Nanobody variants against a Georgenia DUF2384 protein

A tryptophan, the second of an adjacent pair on a helix, was the landmark of this site on a DUF2384 domain-containing protein from Georgenia. The binder was a 114-residue nanobody. All structures and binding changes below were predicted by computation, and none was observed experimentally.

Target sequence: MAVSERWKALIGPFYTSVDLEWWLGLSEQRIRRRVRAGELLAVRDRSGEAHFPVWQFHPDGRVIEGLSDVWRALGERSAVEKARWMRRSRPDLGGRCPVEALAHAHPADVRTIVAMAAADEVTWAQ

Starting nanobody, numbered sequentially rather than by an antibody scheme: QVQLVESGGGLVQVGGSLRLSCVVSGSVRYLPYIGWYRQAPGKRREMVADIILLFDIDYAGSVKGRFTISRDNAKKTSYLQMNNVKPEDTGVYYCRLETPRDYWGQGTQVTVSS

Co-folded model of the target and the binder:
Amino acid sequence: MAVSERWKALIGPFYTSVDLEWWLGLSEQRIRRRVRAGELLAVRDRSGEAHFPVWQFHPDGRVIEGLSDVWRALGERSAVEKARWMRRSRPDLGGRCPVEALAHAHPADVRTIVAMAAADEVTWAQ
Amino acid sequence: QVQLVESGGGLVQVGGSLRLSCVVSGSVRYLPYIGWYRQAPGKRREMVADIILLFDIDYAGSVKGRFTISRDNAKKTSYLQMNNVKPEDTGVYYCRLETPRDYWGQGTQVTVSS
Repeated sequence: MAVSERWKALIGPFYTSVDLEWWLGLSEQRIRRRVRAGELLAVRDRSGEAHFPVWQFHPDGRVIEGLSDVWRALGERSAVEKARWMRRSRPDLGGRCPVEALAHAHPADVRTIVAMAAADEVTWAQ
Repeated sequence: QVQLVESGGGLVQVGGSLRLSCVVSGSVRYLPYIGWYRQAPGKRREMVADIILLFDIDYAGSVKGRFTISRDNAKKTSYLQMNNVKPEDTGVYYCRLETPRDYWGQGTQVTVSS
């Protein structure tokens, strides 16, 4: 099975860099800079090509507030592991996944989700 | 702040054609990921077709070859062209912006009669 098919099912679908260049009006270099700064989540395939989970964006192209804080809180986890964490339903979020909760979150809810990420990161290393 | 309005539904005979429209307004840049769903009486809402940015298009198996999704970014409008319609195509058709904060239209009724 191709890696992109499994990833699409688990954490996708994805935009490409070309999609984001067109949609956001950004250069490839600026997109790479935002990935390095933790402002965009990219998952790389076997060839090293970047894929951008579509769920991180509002319809106007802004990234959902709080995502970068959550990604930092998940520490040394891989991009795929972080994306999976963001997409899994949780009982403590009323059955929503973290990304759904962040999309509607008040500032206090963002801090709670960041704390959940930090706590899970600690037990993840176990 | 984002609104979706479907139109173009109605009565259509088996084997006929119908074109649905979905106009999107509000804080949206182009239509980056828009889909069409349908719900028959007593059934769960199901995906019919979607389109992601630069023409990545997917169809439910039951409509492939008969329906065509398209998008006009200047008008912020998606279209669903329904050809060779069958009785099982009857239902309420919804458009959706595919984001974690889902935005749905109110739906448009399509009724296929013999």

In the starting model, the binder's CDR1 and CDR2 loops gathered around target Trp23, Trp22 and Tyr15, while CDR3 reached target Pro59 and Ile64. Each variant was made from, and compared with, the baseline, meaning the best design up to that point. All mutations were in the binder.

1. Thr99Phe and Pro100Ala changed neighbouring CDR3 residues. Thr99 had rested on target Pro59, and Pro100 on target Trp55, Ile64 and Val99. The resulting complex was predicted to be far looser than the baseline's, and the baseline stayed. No reliable binding arrangement emerged, so neither mutation could be singled out.

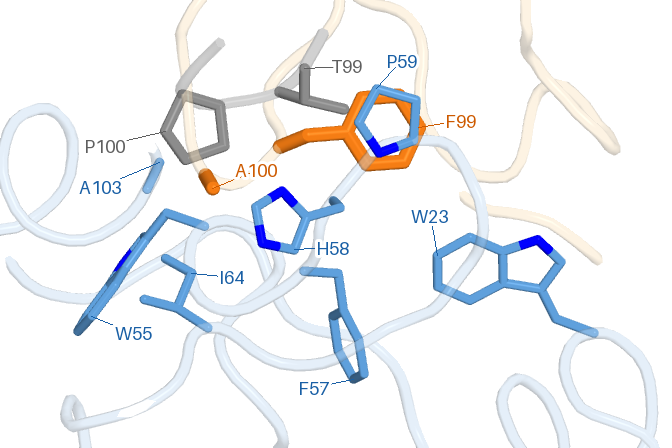
Thr99Phe and Pro100Ala with target Trp23, Trp55, Pro59 and Ile64, showing old side chains in gray, new ones in orange and target residues in blue. Only one of the repeated predictions is pictured each time, with dashes for its possible hydrogen bonds; some don't hold up in repeat predictions, and the text doesn't count them.

2. Glu98Thr, at a CDR3 position without steady target contact, was paired with Pro100Ala, again removing the ring beside target Trp55, Ile64 and Val99. The predicted binding outlook was neutral, and neither was kept. Thr98 grazed target Tyr15 and Val54. Ala100 retained Ile64 and formed a backbone hydrogen bond with target Phe57. Unlike proline, alanine has a backbone NH to donate, which may have offset the lost packing.

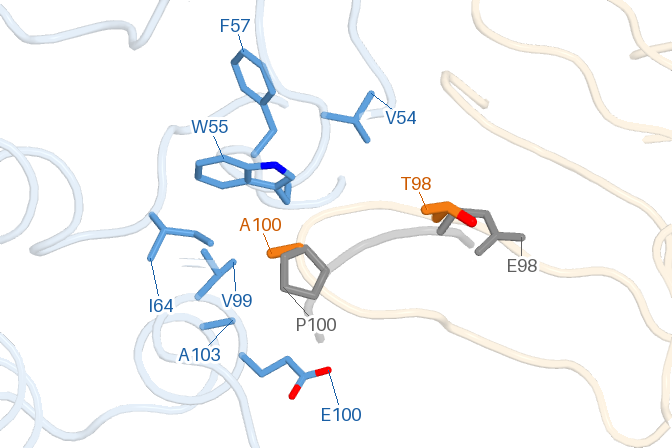
Glu98Thr and Pro100Ala with target Val54, Trp55, Phe57 and Ile64.

3. Tyr103Leu replaced a CDR3 ring that lay against target Pro59. The variant was predicted to bind less avidly than the baseline and was dropped. The model could not place it with confidence. Aromatic faces stack well on proline, and a branched leucine probably made a poor substitute.

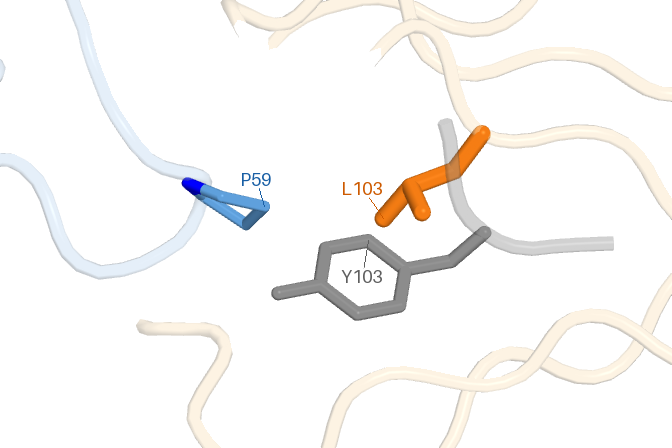
Tyr103Leu with target Pro59.

4. Tyr33Glu in CDR1 came with Ile52Thr in CDR2. Tyr33 had touched target Pro13 and Val54, and Ile52 target Pro13 and Tyr15. The pair made for a far worse predicted binder and was discarded. No dependable complex was obtained. Bringing a charge and a smaller polar side chain to this largely nonpolar patch may have been costly.

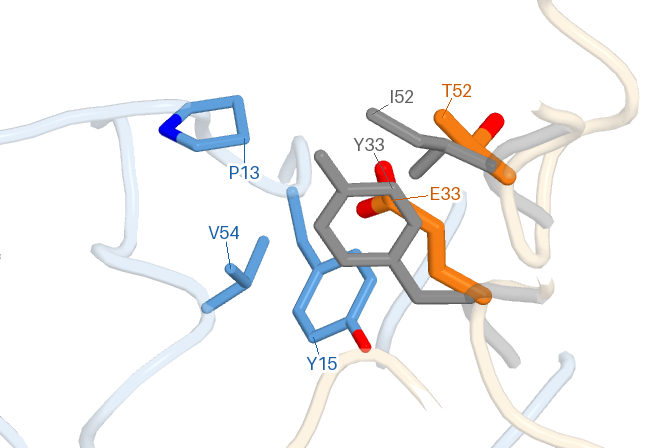
Tyr33Glu and Ile52Thr, overlaid on the baseline's position, with target Pro13, Tyr15 and Val54.

5. Arg29Lys altered a CDR1 residue that contacted target Trp23 and Asp60 and hydrogen-bonded to Trp23 and the Pro59 backbone. Once it was introduced, the predicted interaction strengthened, and this became the baseline. Lysine kept the positive charge and the same contacts, which therefore did not explain the gain.

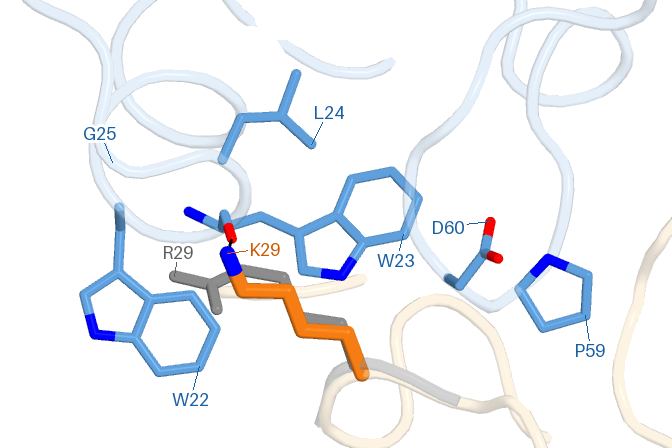
Arg29Lys with target Trp23, Pro59 and Asp60.

6. Lys29His changed that contact with target Trp23, Pro59 and Asp60, while Leu53Tyr enlarged a CDR2 residue set among target Tyr15, Asp19, Trp22 and Trp23. The modelled complex was far looser than the baseline's, and both were dropped. The binder found no convincing placement. Tyrosine may have crowded the site, although histidine's share was unknown.

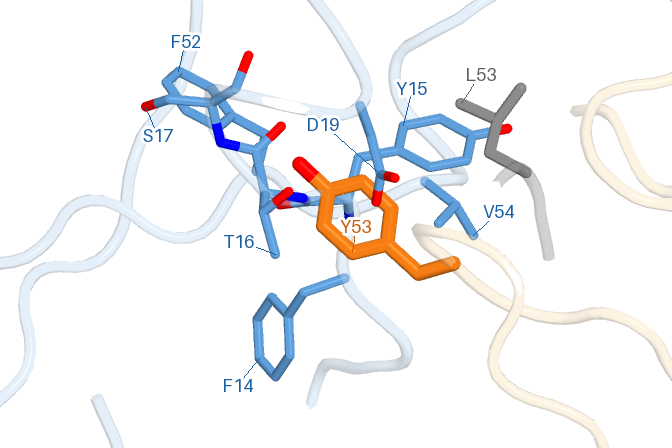
Leu53Tyr, overlaid on the baseline's position, with target Tyr15, Asp19 and Val54.

7. Ile52Ala shortened the side chain on target Pro13 and Tyr15, and Leu97Ile reshaped a CDR3 contact with target Pro59. The predicted outlook was strongly negative, so the baseline stood. With no trustworthy complex to inspect, lost nonpolar bulk at position 52 was a plausible but unisolated cause.

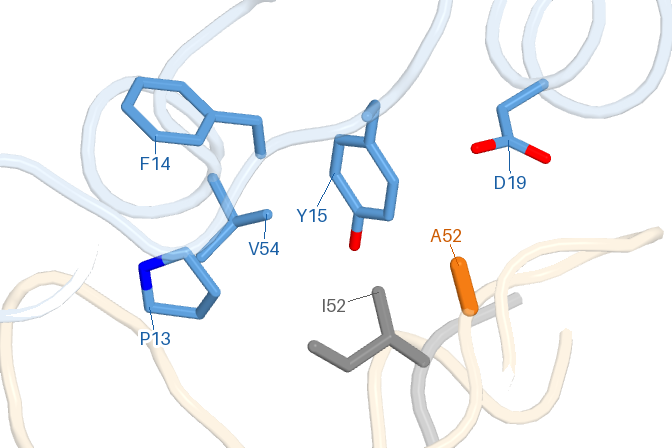
Ile52Ala with target Pro13, Tyr15 and Val54.

8. Leu53Gly removed the side chain among target Tyr15, Asp19, Trp22 and Trp23, and Pro100Ala removed the ring on target Trp55, Ile64 and Val99. The variant was predicted to bind more avidly and became the baseline. Gly53 only brushed the target, but binder Pro32 gained target Tyr15 and Trp22, and binder Val2 reached target Pro59. Ala100 again met target Ile64 and bonded to the Phe57 backbone. Losing the leucine may have let CDR1 settle closer, though the credit could not be divided.

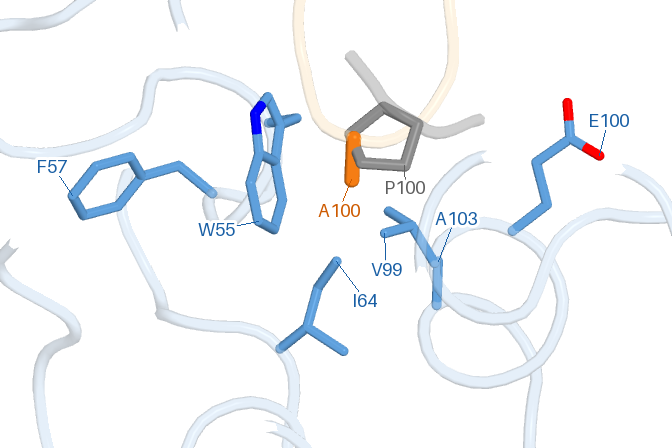
Pro100Ala with target Trp55, Phe57, Ile64 and Val99.

9. Tyr30Phe took the hydroxyl from a CDR1 ring on target Trp22 and Trp23. Ala100Leu enlarged the residue touching target Ile64 and bonded to Phe57. Together they made for a much worse predicted binder and were not kept. Phe30 held both tryptophans, while Leu100 touched target Ile64 and Ala103 but lost the backbone bond. Binder Pro32 also left Trp22. The larger side chain may have pushed CDR3 away from Phe57.

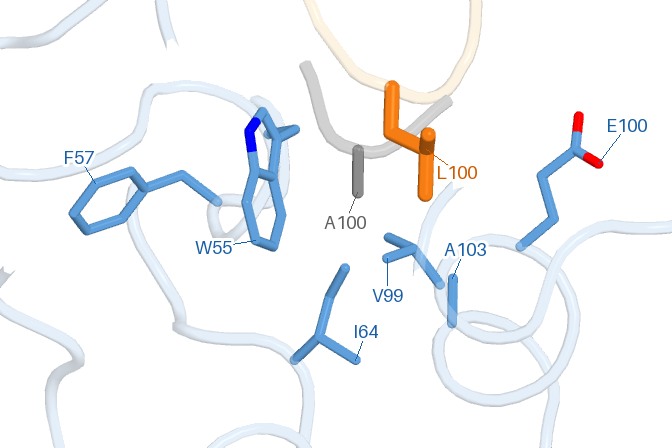
Ala100Leu with target Phe57, Ile64 and Ala103.

10. Ser27Tyr, at a CDR1 position skimming target Pro59 and Asp60, accompanied Tyr30Phe at target Trp22 and Trp23. With both introduced, the predicted interaction weakened sharply, and the baseline remained. Tyr27 made only glancing contact, Phe30 lost Trp22, and binder Lys29 lost its packing on Trp23 and its backbone bonds. Binder Glu98 gained a salt bridge to target Arg87. CDR1 seemed to have shifted, but either mutation could have been responsible.

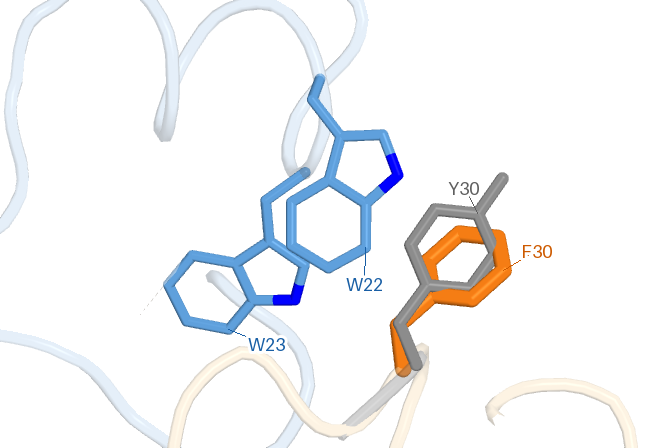
Tyr30Phe with target Trp22 and Trp23.

11. Ser27Asp changed the same marginal contact with target Pro59 and Asp60. Leu54Met changed a CDR2 residue lying on target Val18 and Trp22, its backbone bonded to target Asp19. This complex was expected to be far looser than the baseline's and was set aside. Asp27 remained peripheral. Met54 kept Asp19 and Trp22 but not Val18, and binder Pro32 and Asn73 both lost Trp22. Poorer coverage of that tryptophan may have contributed.

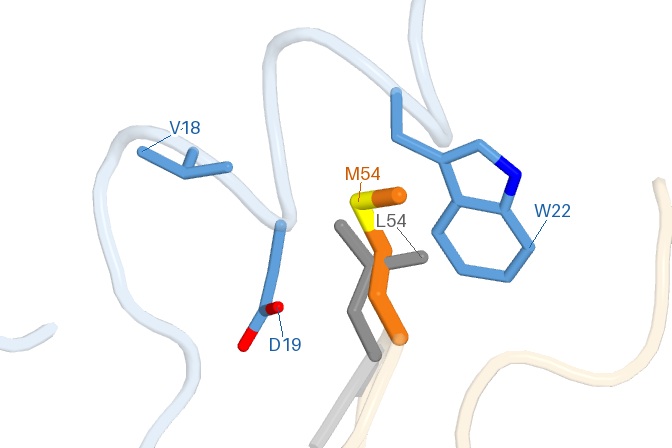
Leu54Met with target Val18, Asp19 and Trp22.

12. Leu54Lys replaced the leucine at target Val18, Asp19 and Trp22, and Thr99Phe the threonine then touching target His58 and Pro59. The predicted outlook was positive, and the pair entered the baseline. Lys54 kept the Asp19 backbone bond and Trp22 contact, while Phe99 added target Trp23 and Phe57 to His58 and Pro59. Binder Glu98 paired with target Arg87, and binder Lys29 lost its hold on Trp23 and Pro59. The phenyl ring plausibly filled an aromatic hollow, but it was never tested alone, and variant 1 suggested that its value depended on the surrounding mutations.

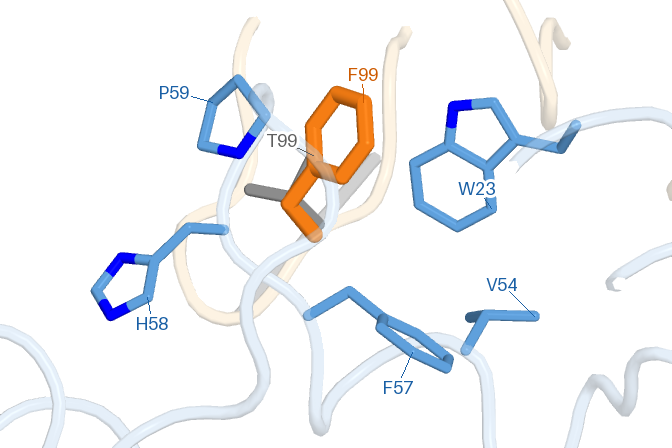
Thr99Phe with target Trp23, Phe57, His58 and Pro59.

13. Lys29Arg restored arginine at a position now without steady target contact, and Asp56Asn neutralized a CDR2 residue grazing target Lys8. The variant was predicted to bind about as well as the baseline and was not adopted. Arg29 brushed target Trp23 and Pro59, and Asn56 made no lasting contact. Both positions appeared peripheral in this background.

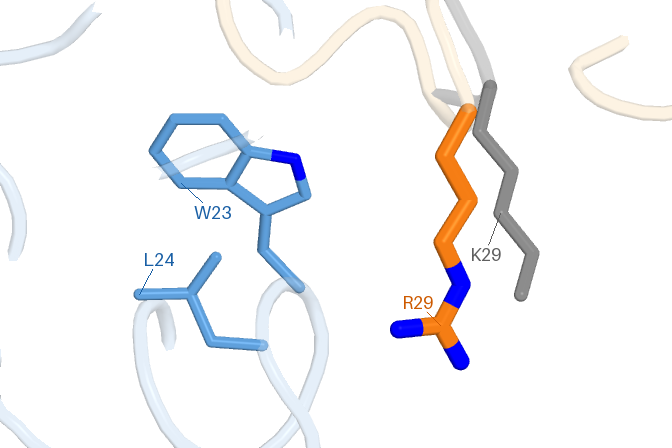
Lys29Arg with target Trp23 and Leu24.

14. Pro32Gly removed a CDR1 ring lying on target Tyr15 and Trp23, and Ile52Asp put a charge where isoleucine met target Pro13 and Tyr15. They made for a far worse predicted binder and were rejected. No credible complex formed in the model. A floppier loop, a carboxylate against nonpolar rings, or both could have explained it.

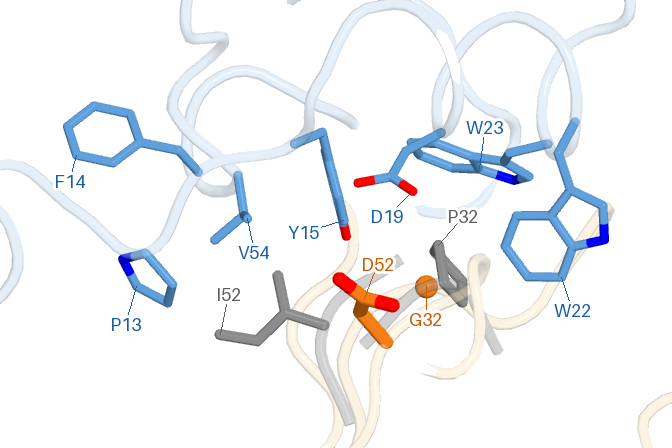
Pro32Gly and Ile52Asp, overlaid on the baseline's position, with target Pro13, Tyr15 and Trp23.

15. Ile52Asn placed a neutral amide at target Pro13 and Tyr15, and Lys54Arg changed the residue at target Asp19 and Trp22. Once they were introduced, the predicted interaction weakened greatly, leaving the baseline in place. The binder's position was again uncertain. Every variant lacking Ile52 had fared very poorly, which pointed to a need for its hydrophobic bulk, although each carried a second mutation.

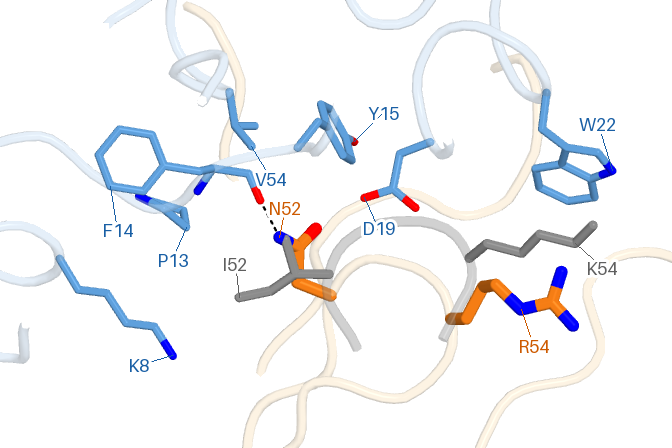
Ile52Asn and Lys54Arg with target Pro13, Tyr15, Asp19 and Trp22.

16. Tyr33Asn shrank the CDR1 residue resting on target Pro13. The modelled complex was about as tight as the baseline's, and Tyr33 stayed. Asn33 hydrogen-bonded to target Tyr15, binder Lys29 regained target Trp23, Pro59 and Asp60, and binder Arg101 lost target His104. These gains and losses apparently balanced, so the ring was not essential here.

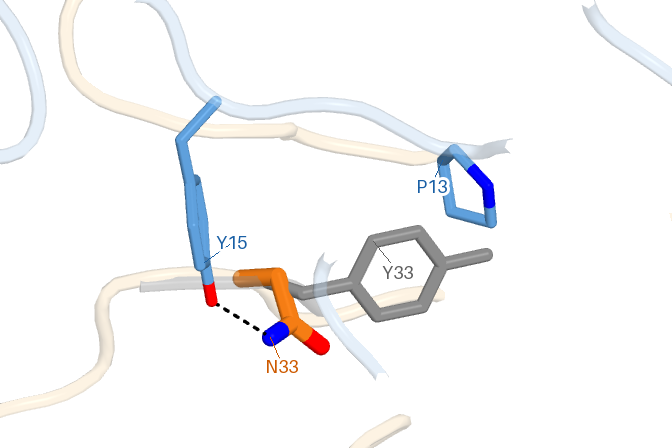
Tyr33Asn with target Pro13 and Tyr15.

17. Tyr30Met replaced the ring on target Trp22 and Trp23, and Leu31Phe enlarged a CDR1 neighbour that just reached Trp22. The predicted outlook was neutral, and neither was carried forward. Met30 lay against both tryptophans, Phe31 had no steady contact, and binder Glu98 lost target Pro13. A flexible nonpolar chain seemed able to stand in for tyrosine, so a missing hydroxyl alone was unlikely to explain variants 9 and 10.

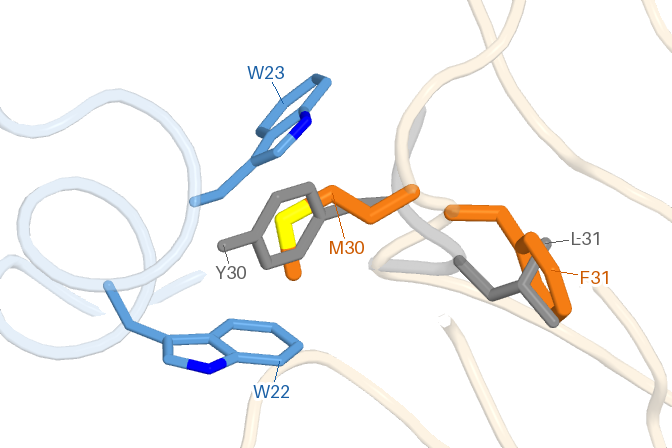
Tyr30Met and Leu31Phe with target Trp22 and Trp23.

The best design overall was variant 12, carrying Arg29Lys, Leu53Gly, Leu54Lys, Thr99Phe and Pro100Ala. It was predicted to bind far better than the starting nanobody, with a confidently modelled interface.

Final sequence: QVQLVESGGGLVQVGGSLRLSCVVSGSVKYLPYIGWYRQAPGKRREMVADIIGKFDIDYAGSVKGRFTISRDNAKKTSYLQMNNVKPEDTGVYYCRLEFARDYWGQGTQVTVSS

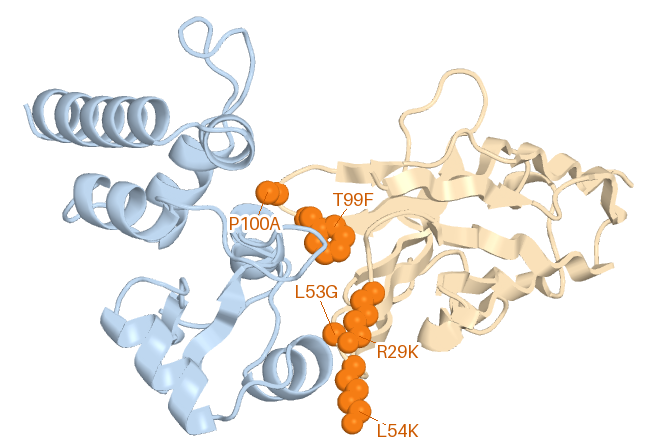
The whole final complex, with the target in pale blue, the binder in pale orange and side chains that differ from the start as orange spheres.

For this target, the predictions favored nonpolar cover over its aromatic and proline residues. On the binder, that meant isoleucine at 52 against target Pro13 and Tyr15, proline at 32 against Tyr15 and Trp23, and tyrosine or methionine at 30 across Trp22 and Trp23. Target Pro59 suited aromatic partners, namely binder Tyr103 and, in the later background, Phe99.

Small residues were favored at binder positions 53 and 100, where glycine seemed to make room and alanine allowed a backbone bond to target Phe57. Binder Lys54 bonded through its backbone to target Asp19, and binder Glu98 paired with target Arg87, though that salt bridge also appeared in a poor variant. Positions 33 and 56 tolerated asparagine, and lysine's early advantage over arginine at 29 was not evident later.

The predictions argued against leucine at 103 and, less certainly because the mutations came in pairs, against small or polar residues at 52, bulk at 53 or 100, phenylalanine at 30, and tyrosine or aspartate at 27.